# Sequence Changes at the Interface of a Minibinder for an Hpt Domain

## Target and starting design

The target is an Hpt domain-containing protein from Oligoflexales, possibly one domain of a longer chain. Hpt domains are helical modules that relay phosphoryl groups in bacterial signalling.

Target sequence: MLIEVDKELEDVFPVYIRNRQEDLMNLEISLERKDFDVLKQIGHKVAGNAAGYGLQDLGKFAKDLESSAADKKLDECQKLVVQMKDYIKGLELKFV

The site lies mostly on two stretches of helix. The first, from K7 to D23, mixes acidic residues (E8, E10, D11, E22, D23) with greasy ones (L9, V12, V15) and the aromatic Y16. The second, from K45 to Y53, contributes N49, G52 and Y53. D6, on a strand, adds another negative charge at the edge.

The binder is an 82-residue minibinder.

Starting design: SQYDKLVEKAEKDPKNRRKYYEKIVLYLVGLVERVELQGDYKYVKKQLEKVKEFFKDPVFRELVIKILGEESLELLEEVLRQ

Folding the sequences together gives this model.
């Protein structure tokens, strides 16, 4: 999955991804606890910023997570968190 | 740094200022999280002082709200005041 990222964001991109990996850990904990407020909050945050880093699919998964958490659809939230995790694991980057 | 170059471009090229603002605001994502997760107010304040005048521009403020939210705008302005 090749992602083209704006070169002007190159020095901040590793920090951005590290914080998303921490978000993924918090999402997994929140799924176990059925904490829909945290699922919704992280989904909203990531949906707001991911596209700017070239991560359009991550932003879409996060938006759907926010919506599914608001509707308390736990199984859908779990599927979306898996998709977000796999997306981050599969990143291949090119700074342009 | 690329942040410093973006700030300089936004100051010197008002015709394209909005696109530079958008990239600068993406750096602010990390600054908000650095305060929230690490409490590193000193470093974050240093970086925010470089863009202090941009916070007076309604275009910049609207981009911060759009990408980060109103609560983050308030946090960043509070850090600048300290």
């Amino acid at each position: 999955m090749l992602i083209e990222v704006d070169k002007e964001l190159e020095d901040v991109f590793p920090v951005y991804i590290r914080n998303r990996q921490e978000d993924l850990m918090n999402l997994e904990i929140s799924l176990e606890r059925k904490d829909f407020d945290v699922l919704k909050q992280i989904g909203h945050k990531v949906a707001g910023n991911a596209a700017g880093y070239g991560l359009q699919d991550l932003g879409k998964f996060a938006k759907d997570l926010e919506s599914s958490a608001a509707d308390k659809k736990l199984d859908e939230c779990q599927k979306l968190v898996v998709q977000m995790k796999d997306y981050i694991k599969g990143l291949e980057l090119k700074f342009v | 740094s690329q942040y410093d170059k973006l700030v300089e471009k936004a100051e010197k090229d008002p015709k394209n200022r909005r696109k530079y603002y958008e990239k600068i605001v993406l750096y602010l994502v990390g600054l908000v999280e650095r305060v929230e997760l690490q409490g590193d107010y000193k470093y974050v304040k240093k970086q925010l002082e470089k863009v202090k005048e941009f916070f007076k521009d309604p275009v910049f403020r609207e981009l911060v709200i759009k990408i980060l939210g109103e609560e983050s705008l308030e946090l960043l302005e509070e850090v600048l005041r300290q």

Its helix 2 carries most of the interface. L26 packs on the target's L9, G52 and Y53, Y27 sits over L9, D11 and V12, and E33 pairs with R20 and K45. Helix 1 contributes Q2, L6 and K9 near the target's E8 and D11.

Structures and outcomes alike are computed, not measured: the effect of each substitution is inferred from how a structure prediction model judges the interface. Each round starts from the best design so far, called the working design.

## Round 1: K23->V and L26->F

Both substitutions fall on the binder's helix 2. K23 forms salt bridges with the target's D6 and E8. L26 packs on L9, G52 and Y53, and its backbone hydrogen-bonds to Y53. The first change removes a positive charge; the second exchanges a branched greasy side chain for a flat aromatic one.

For the K23->V, L26->F variant, we'd expect binding to be far weaker than the working design's, so the starting design stands. The model settles on no reliable placement for the variant, and new contacts cannot be read. Losing a charge that faces two acids probably hurts, but the pair is tested together and the blame cannot be divided.

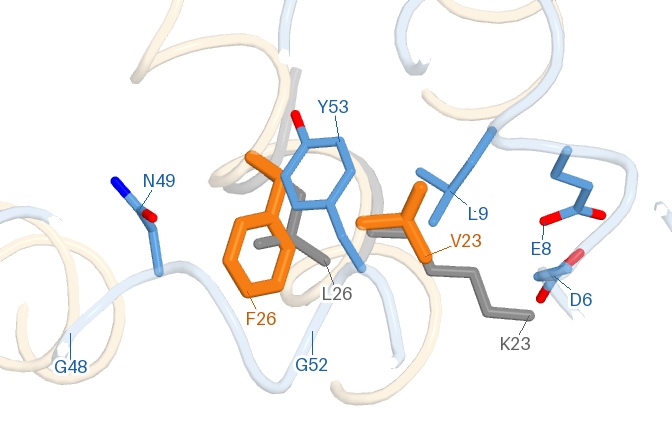
Close-up of K23->V and L26->F near the target's D6, E8, L9, G52 and Y53, with the old side chains in gray, the new ones in orange and the target's residues in blue. In every panel, a dashed line is a polar contact in that particular model; some don't hold up in repeat predictions, and the text doesn't count them.

## Round 2: V29->N

V29, also on helix 2, packs on the target's Y16 and N49. Asparagine is similar in size but polar.

When V29->N is introduced into the working design, predicted binding to the target is improved, and N29 is carried forward. The new side chain hydrogen-bonds to the target's Y53. Elsewhere, Q2 gains contact with E10, while Y27 loses its hydrogen bond to D11. A likely reason is that a polar side chain suits the polar groups of N49 and Y53 better than valine does.

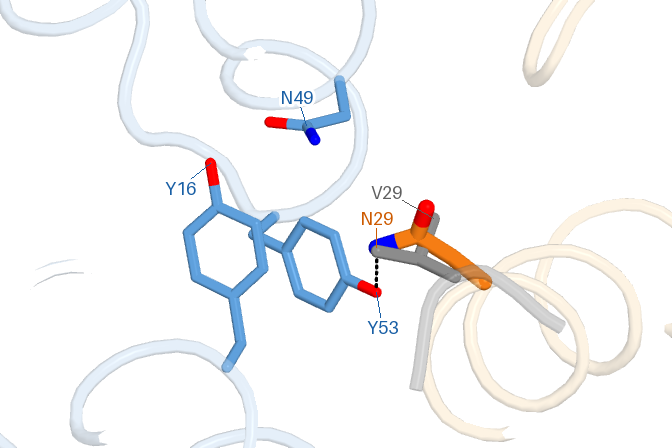
Close-up of V29->N beside the target's Y16, N49 and Y53.

## Round 3: G30->V

G30 follows directly on helix 2. Having no side chain, it makes only marginal contact with the target's Y53. Valine adds a small, branched greasy group.

The G30->V variant is a keeper; it is predicted to bind the target better, and V30 joins the working design. It packs on the target's V12, V15 and Y16, and Y27 regains its hydrogen bond to D11. The gain plausibly comes from covering a greasy patch that glycine leaves exposed.

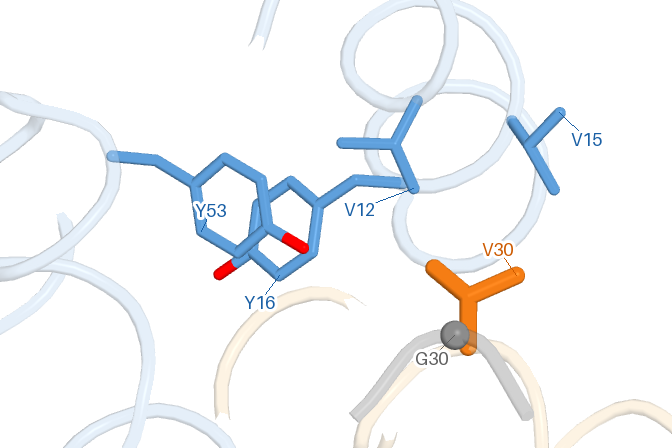
Close-up of G30->V beside the target's V12, V15, Y16 and Y53.

## Round 4: Y27->R

Y27 does several jobs at once. Its side chain hydrogen-bonds to the backbone of the target's E8 and to D11, and it packs on L9, D11 and V12. Arginine brings a long, positively charged chain to an acidic neighbourhood.

Assessed with Y27->R, the binder is predicted to underperform the working design, and Y27 is retained. R27 still bonds to the backbone of E8 and gains a salt bridge with D11, but its packing on L9 and V12 is gone. Q2 also loses its contacts with D11. The new charge pair apparently does not repay the lost greasy contact.

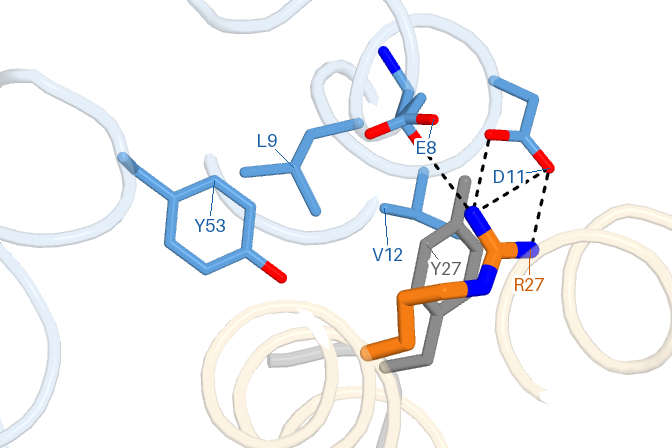
Close-up of Y27->R beside the target's E8, L9, D11, V12 and Y53.

## Round 5: V30->Y

The valine introduced at position 30 packs on the target's V12, V15 and Y16. Tyrosine is much larger and adds a ring and a hydroxyl group.

Entry note: the V30->Y variant of this binder is predicted to bind the target far less tightly than the working design, so V30 remains. Y30 still packs on V12 and V15 but loses Y16, and on helix 1 Q2 loses its backbone hydrogen bond to D11. The likeliest explanation is size: this spot has room for a small greasy group, not for a bulky ring.

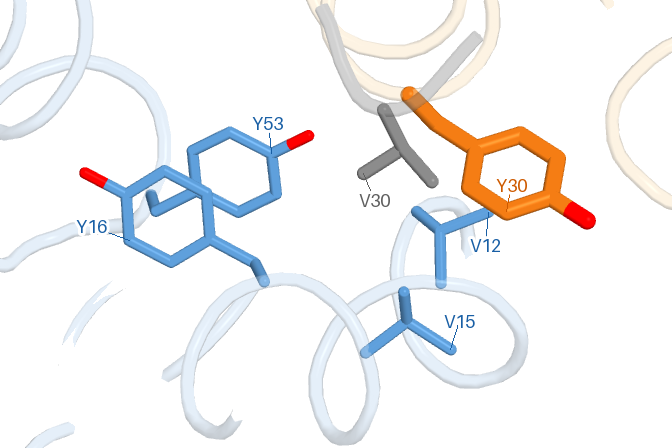
Close-up of V30->Y beside the target's V12, V15, Y16 and Y53.

## Round 6: Q2->K and L37->M

Q2, near the start of helix 1, packs on the target's E8 and D11, and its backbone hydrogen-bonds to D11. L37, towards the end of helix 2, scarcely meets N19. One substitution adds a positive charge; the other replaces leucine with the longer, more flexible methionine.

In annotation form: Q2->K with L37->M in the binder is predicted to strengthen binding to the target, and both are carried forward. K2 forms a salt bridge with E10 and keeps the backbone bond to D11, despite lying close to the like-charged K7. M37 packs on N19 and E22. Positive charge suits this acidic edge, and methionine's reach may help too, but the round does not separate the two.

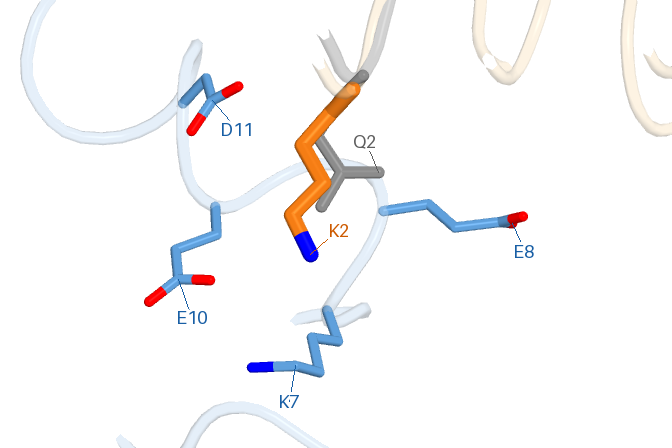
Close-up of Q2->K beside the target's K7, E8, E10 and D11.

## Round 7: S1->R and Y20->H

S1 lies in the loop before helix 1, just within range of the target's D11. Y20, on helix 2, only grazes E8. Both are peripheral.

For the S1->R, Y20->H variant, we'd expect binding to be on par with the working design's, which therefore stays as it is. R1 comes no closer to D11 than serine did, and H20 has no lasting contact with the target. Substitutions that neither make nor break a firm contact would be expected to matter little.

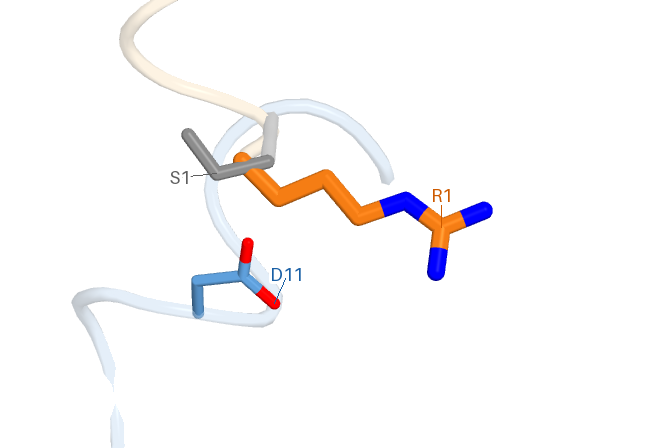
Close-up of S1->R near the target's D11.

## Round 8: K2->S and M37->Y

This round revisits both positions from round 6. K2 holds its salt bridge with the target's E10, and M37 packs on N19 and E22. Serine is short and uncharged; tyrosine is bulky, with a polar tip.

When K2->S and M37->Y are introduced into the working design, predicted binding to the target is greatly weakened, and neither is adopted. S2 keeps the backbone bond to D11 and packs on E8, but the salt bridge with E10 is lost. Y37 packs on N19 and hydrogen-bonds to D23 and K45. The missing charge at position 2 is a plausible cause, though a share belonging to Y37 cannot be excluded.

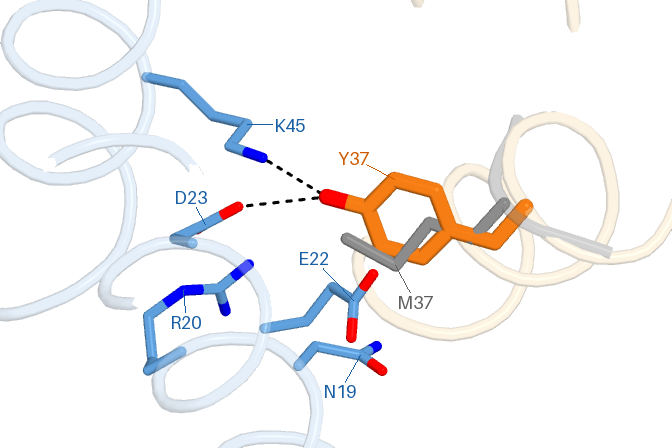
Close-up of M37->Y beside the target's N19, R20, E22, D23 and K45.

## Round 9: Y27->F

In the current working design, Y27 packs on the target's L9 and V12, and its side chain hydrogen-bonds to the backbone of E8. Phenylalanine keeps the ring and removes only the hydroxyl group.

The Y27->F variant is a drop; it is predicted to bind the target worse, and tyrosine stays. F27 still packs on L9 and V12, but the bond to E8 is gone. Since little else changes, the hydroxyl group probably earns its place. Round 4 shows the converse, in which arginine keeps that bond and loses the packing.

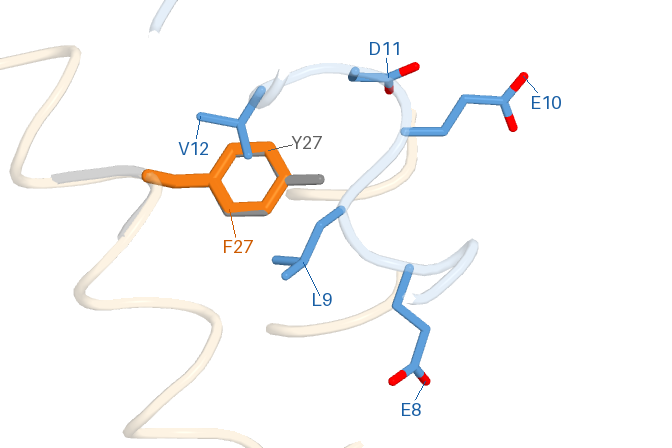
Close-up of Y27->F beside the target's E8, L9, E10, D11 and V12.

## Round 10: N29->F

N29 hydrogen-bonds to the target's Y53. Phenylalanine gives up that polar group for a large greasy ring.

Assessed with N29->F, the binder is predicted to perform like the working design, which is left unchanged. F29 packs on Y16, R20, K45 and N49 but no longer bonds to Y53. Broader packing seems to offset the lost hydrogen bond, so position 29 appears to accept more than one kind of chemistry.

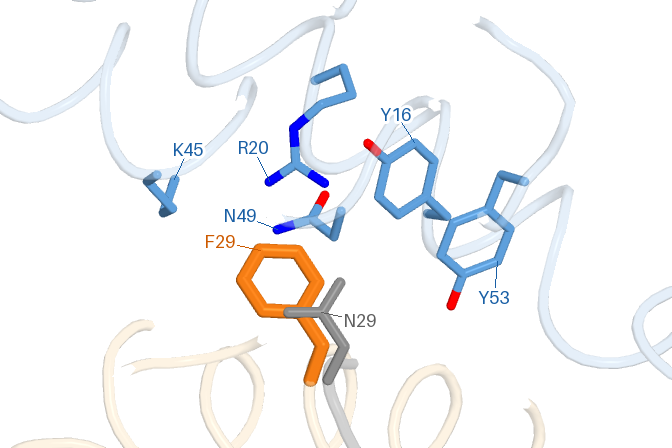
Close-up of N29->F beside the target's Y16, R20, K45, N49 and Y53.

## Round 11: L26->S

L26 is again in question, this time alone. It packs on the target's L9, G52 and Y53, and its backbone bonds to Y53. Serine is smaller and polar.

Entry note: the L26->S variant of this binder is predicted to bind the target far less tightly than the working design, and L26 is kept. S26 retains the backbone bond and touches L9 and Y53, but not G52. K2 and M37 lose contacts as well. A small polar group probably fills this greasy spot poorly.

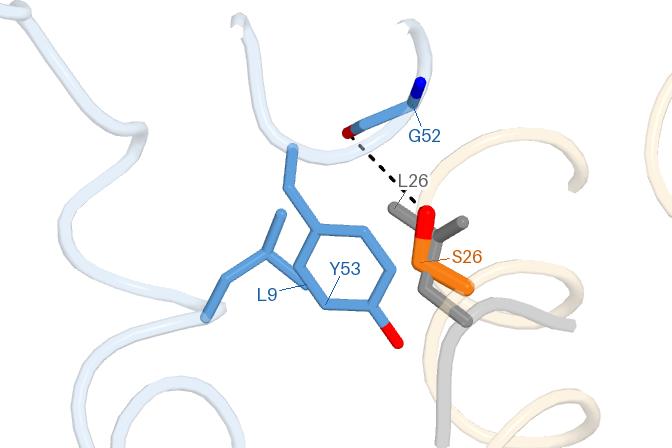
Close-up of L26->S beside the target's L9, G52 and Y53.

## Round 12: K2->F

K2 pairs with the target's E10 and packs on D11. Phenylalanine replaces its charge with a greasy ring.

In annotation form: K2->F in the binder is predicted to weaken binding to the target severely, and K2 stays. F2 finds no steady contact with the target at all. A greasy ring has little to pair with among these acidic residues.

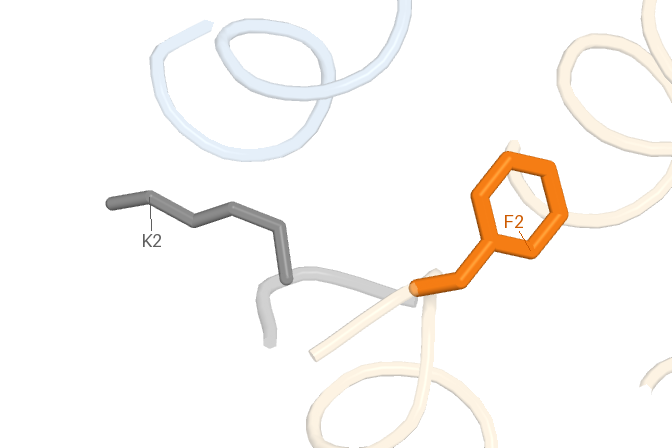
Close-up of K2->F, with the old binder laid onto the new pose and no target residue close enough to be drawn.

## Round 13: Y27->R

The substitution of round 4 returns, now in a background carrying K2 and M37. Y27 packs on the target's L9 and V12 and bonds to the backbone of E8.

For the Y27->R variant, we'd expect binding to be weaker than the working design's, and Y27 again remains. R27 bonds to the backbone of E8 and forms a salt bridge with D11, as before, without the packing on L9 and V12. K2 shifts its salt bridge from E10 to D11, and L6 loses E8. The same trade of packing for charge seems unfavourable in both backgrounds.

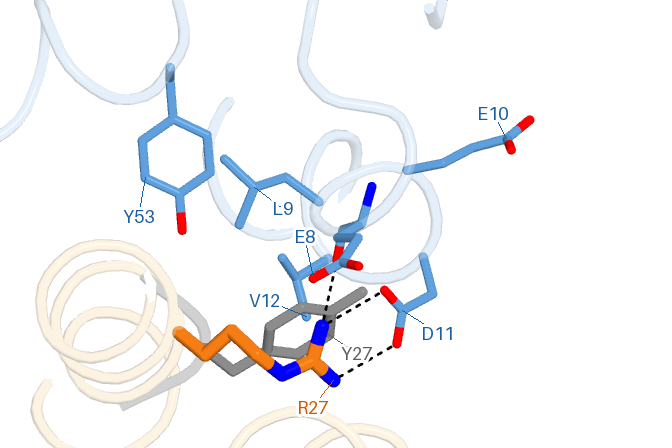
Close-up of Y27->R in the later background, beside the target's E8, L9, E10, D11, V12 and Y53.

## Round 14: L26->G

Glycine at position 26 removes the side chain that packs on the target's L9, G52 and Y53, leaving only the backbone.

When L26->G is introduced into the working design, predicted binding to the target is greatly weakened, and L26 is retained. G26 keeps the backbone hydrogen bond to Y53 and nothing else. That bond alone is evidently not enough in the model; the greasy side chain seems to matter.

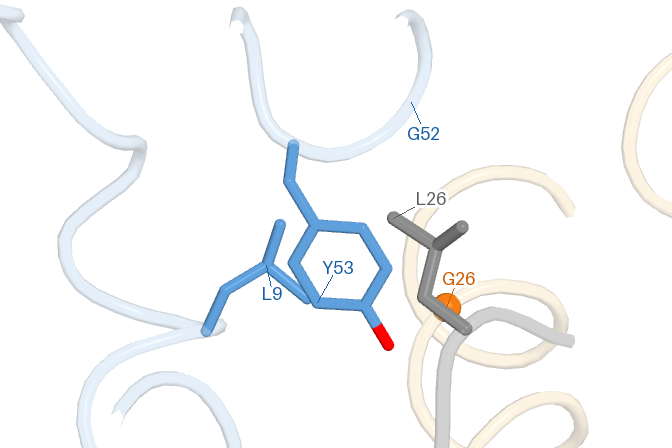
Close-up of L26->G beside the target's L9, G52 and Y53.

## Round 15: K2->R and M37->R

K2 pairs with the target's E10, and M37 packs on N19 and E22. Arginine keeps the charge at position 2 and introduces one at position 37.

The K2->R, M37->R variant shows no gain and no loss in predicted binding, so the working design stands. R2 forms salt bridges with E10 and D11, and R37 with E22 and D23. Against this, E33 loses its salt bridge with K45, and N29 its bond to Y53. New charge pairs may simply be offsetting those losses.

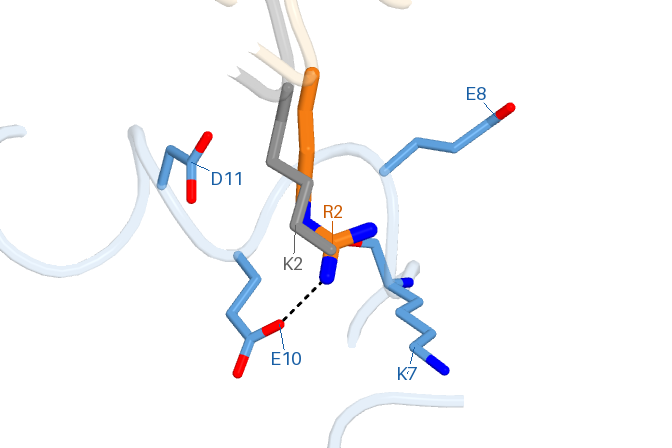
Close-up of K2->R beside the target's K7, E8, E10 and D11.

## Round 16: L26->Q and E33->L

L26 makes its familiar contacts with the target's L9, G52 and Y53. E33, further along helix 2, bonds to N19 and forms salt bridges with R20 and K45. One substitution turns a greasy residue polar; the other turns a charged residue greasy.

Assessed with L26->Q and E33->L, the binder is predicted to underperform the working design by a wide margin, and both originals stay. With no dependable placement, no new contacts can be described. Either change could plausibly do harm, and the pair does not show which dominates.

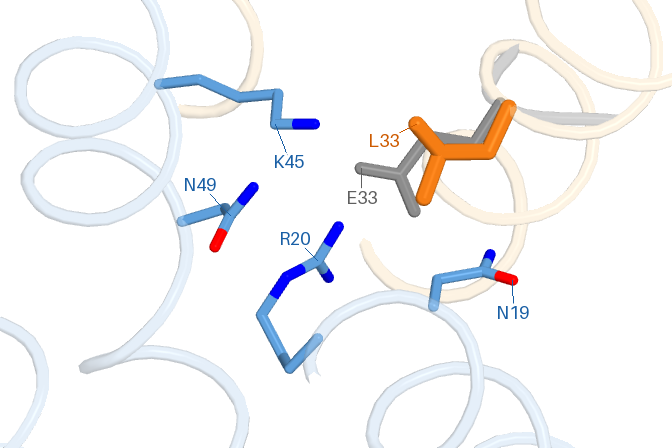
Close-up of E33->L, with the variant laid onto the earlier design's pose, near the target's N19, R20, K45 and N49.

## Round 17: L6->R

L6, on helix 1, packs on the target's E8. Arginine offers that acid a positive charge.

Entry note: the L6->R variant of this binder is predicted to bind the target far less tightly than the working design, and L6 remains. R6 does form a salt bridge with E8, but K9 loses its own, Y27 loses its bond to the E8 backbone, and K2 its backbone bond to D11. The new charge perhaps competes with K9 for the same partner.

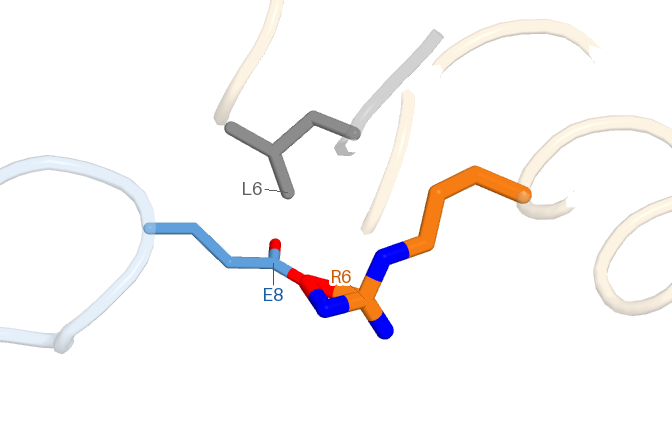
Close-up of L6->R beside the target's E8, with the old binder laid onto the new pose.

## The final design and what the target wants

The best design is the working design set in round 6. It carries Q2->K, V29->N, G30->V and L37->M, and is predicted to bind far better than the starting design.

Final sequence: SKYDKLVEKAEKDPKNRRKYYEKIVLYLNVLVERVEMQGDYKYVKKQLEKVKEFFKDPVFRELVIKILGEESLELLEEVLRQ

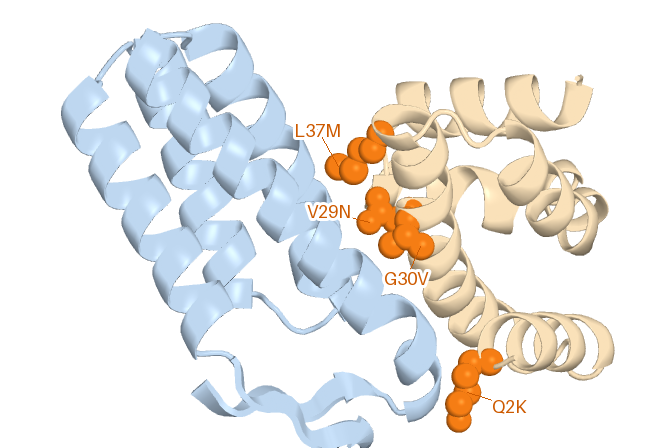
The whole final complex, with the target in pale blue, the binder in pale orange and the side chains that differ from the start as orange spheres.

The predictions favor a greasy core on helix 2, ringed by charges that match the target's. At position 26 they favor leucine against L9, G52 and Y53: serine and glycine each fail alone, while phenylalanine and glutamine fail only in company. Position 27 wants tyrosine, which joins packing on L9 and V12 to a bond with the E8 backbone; phenylalanine and arginine each keep only one of these. Position 30 wants a small greasy side chain against V12, V15 and Y16, with glycine too little and tyrosine too much. Position 29 is more tolerant, since asparagine improves on valine and phenylalanine matches it.

Around this core, position 2 appears to want a positive charge facing E10 and D11. Phenylalanine there fails alone, whereas the evidence for lysine, arginine and serine comes from paired substitutions. Position 37 is likewise known only from pairs, in which methionine and arginine both look acceptable. K23 and E33 have suitable opposite charges opposite them, but their own importance is never isolated. L6 is best left greasy.

What to avoid, then, is polarity or lost bulk at position 26, an oversized ring at position 30, and the assumption that another salt bridge always helps. At positions 6 and 27, a new charge pair comes with lost contacts and weaker predicted binding.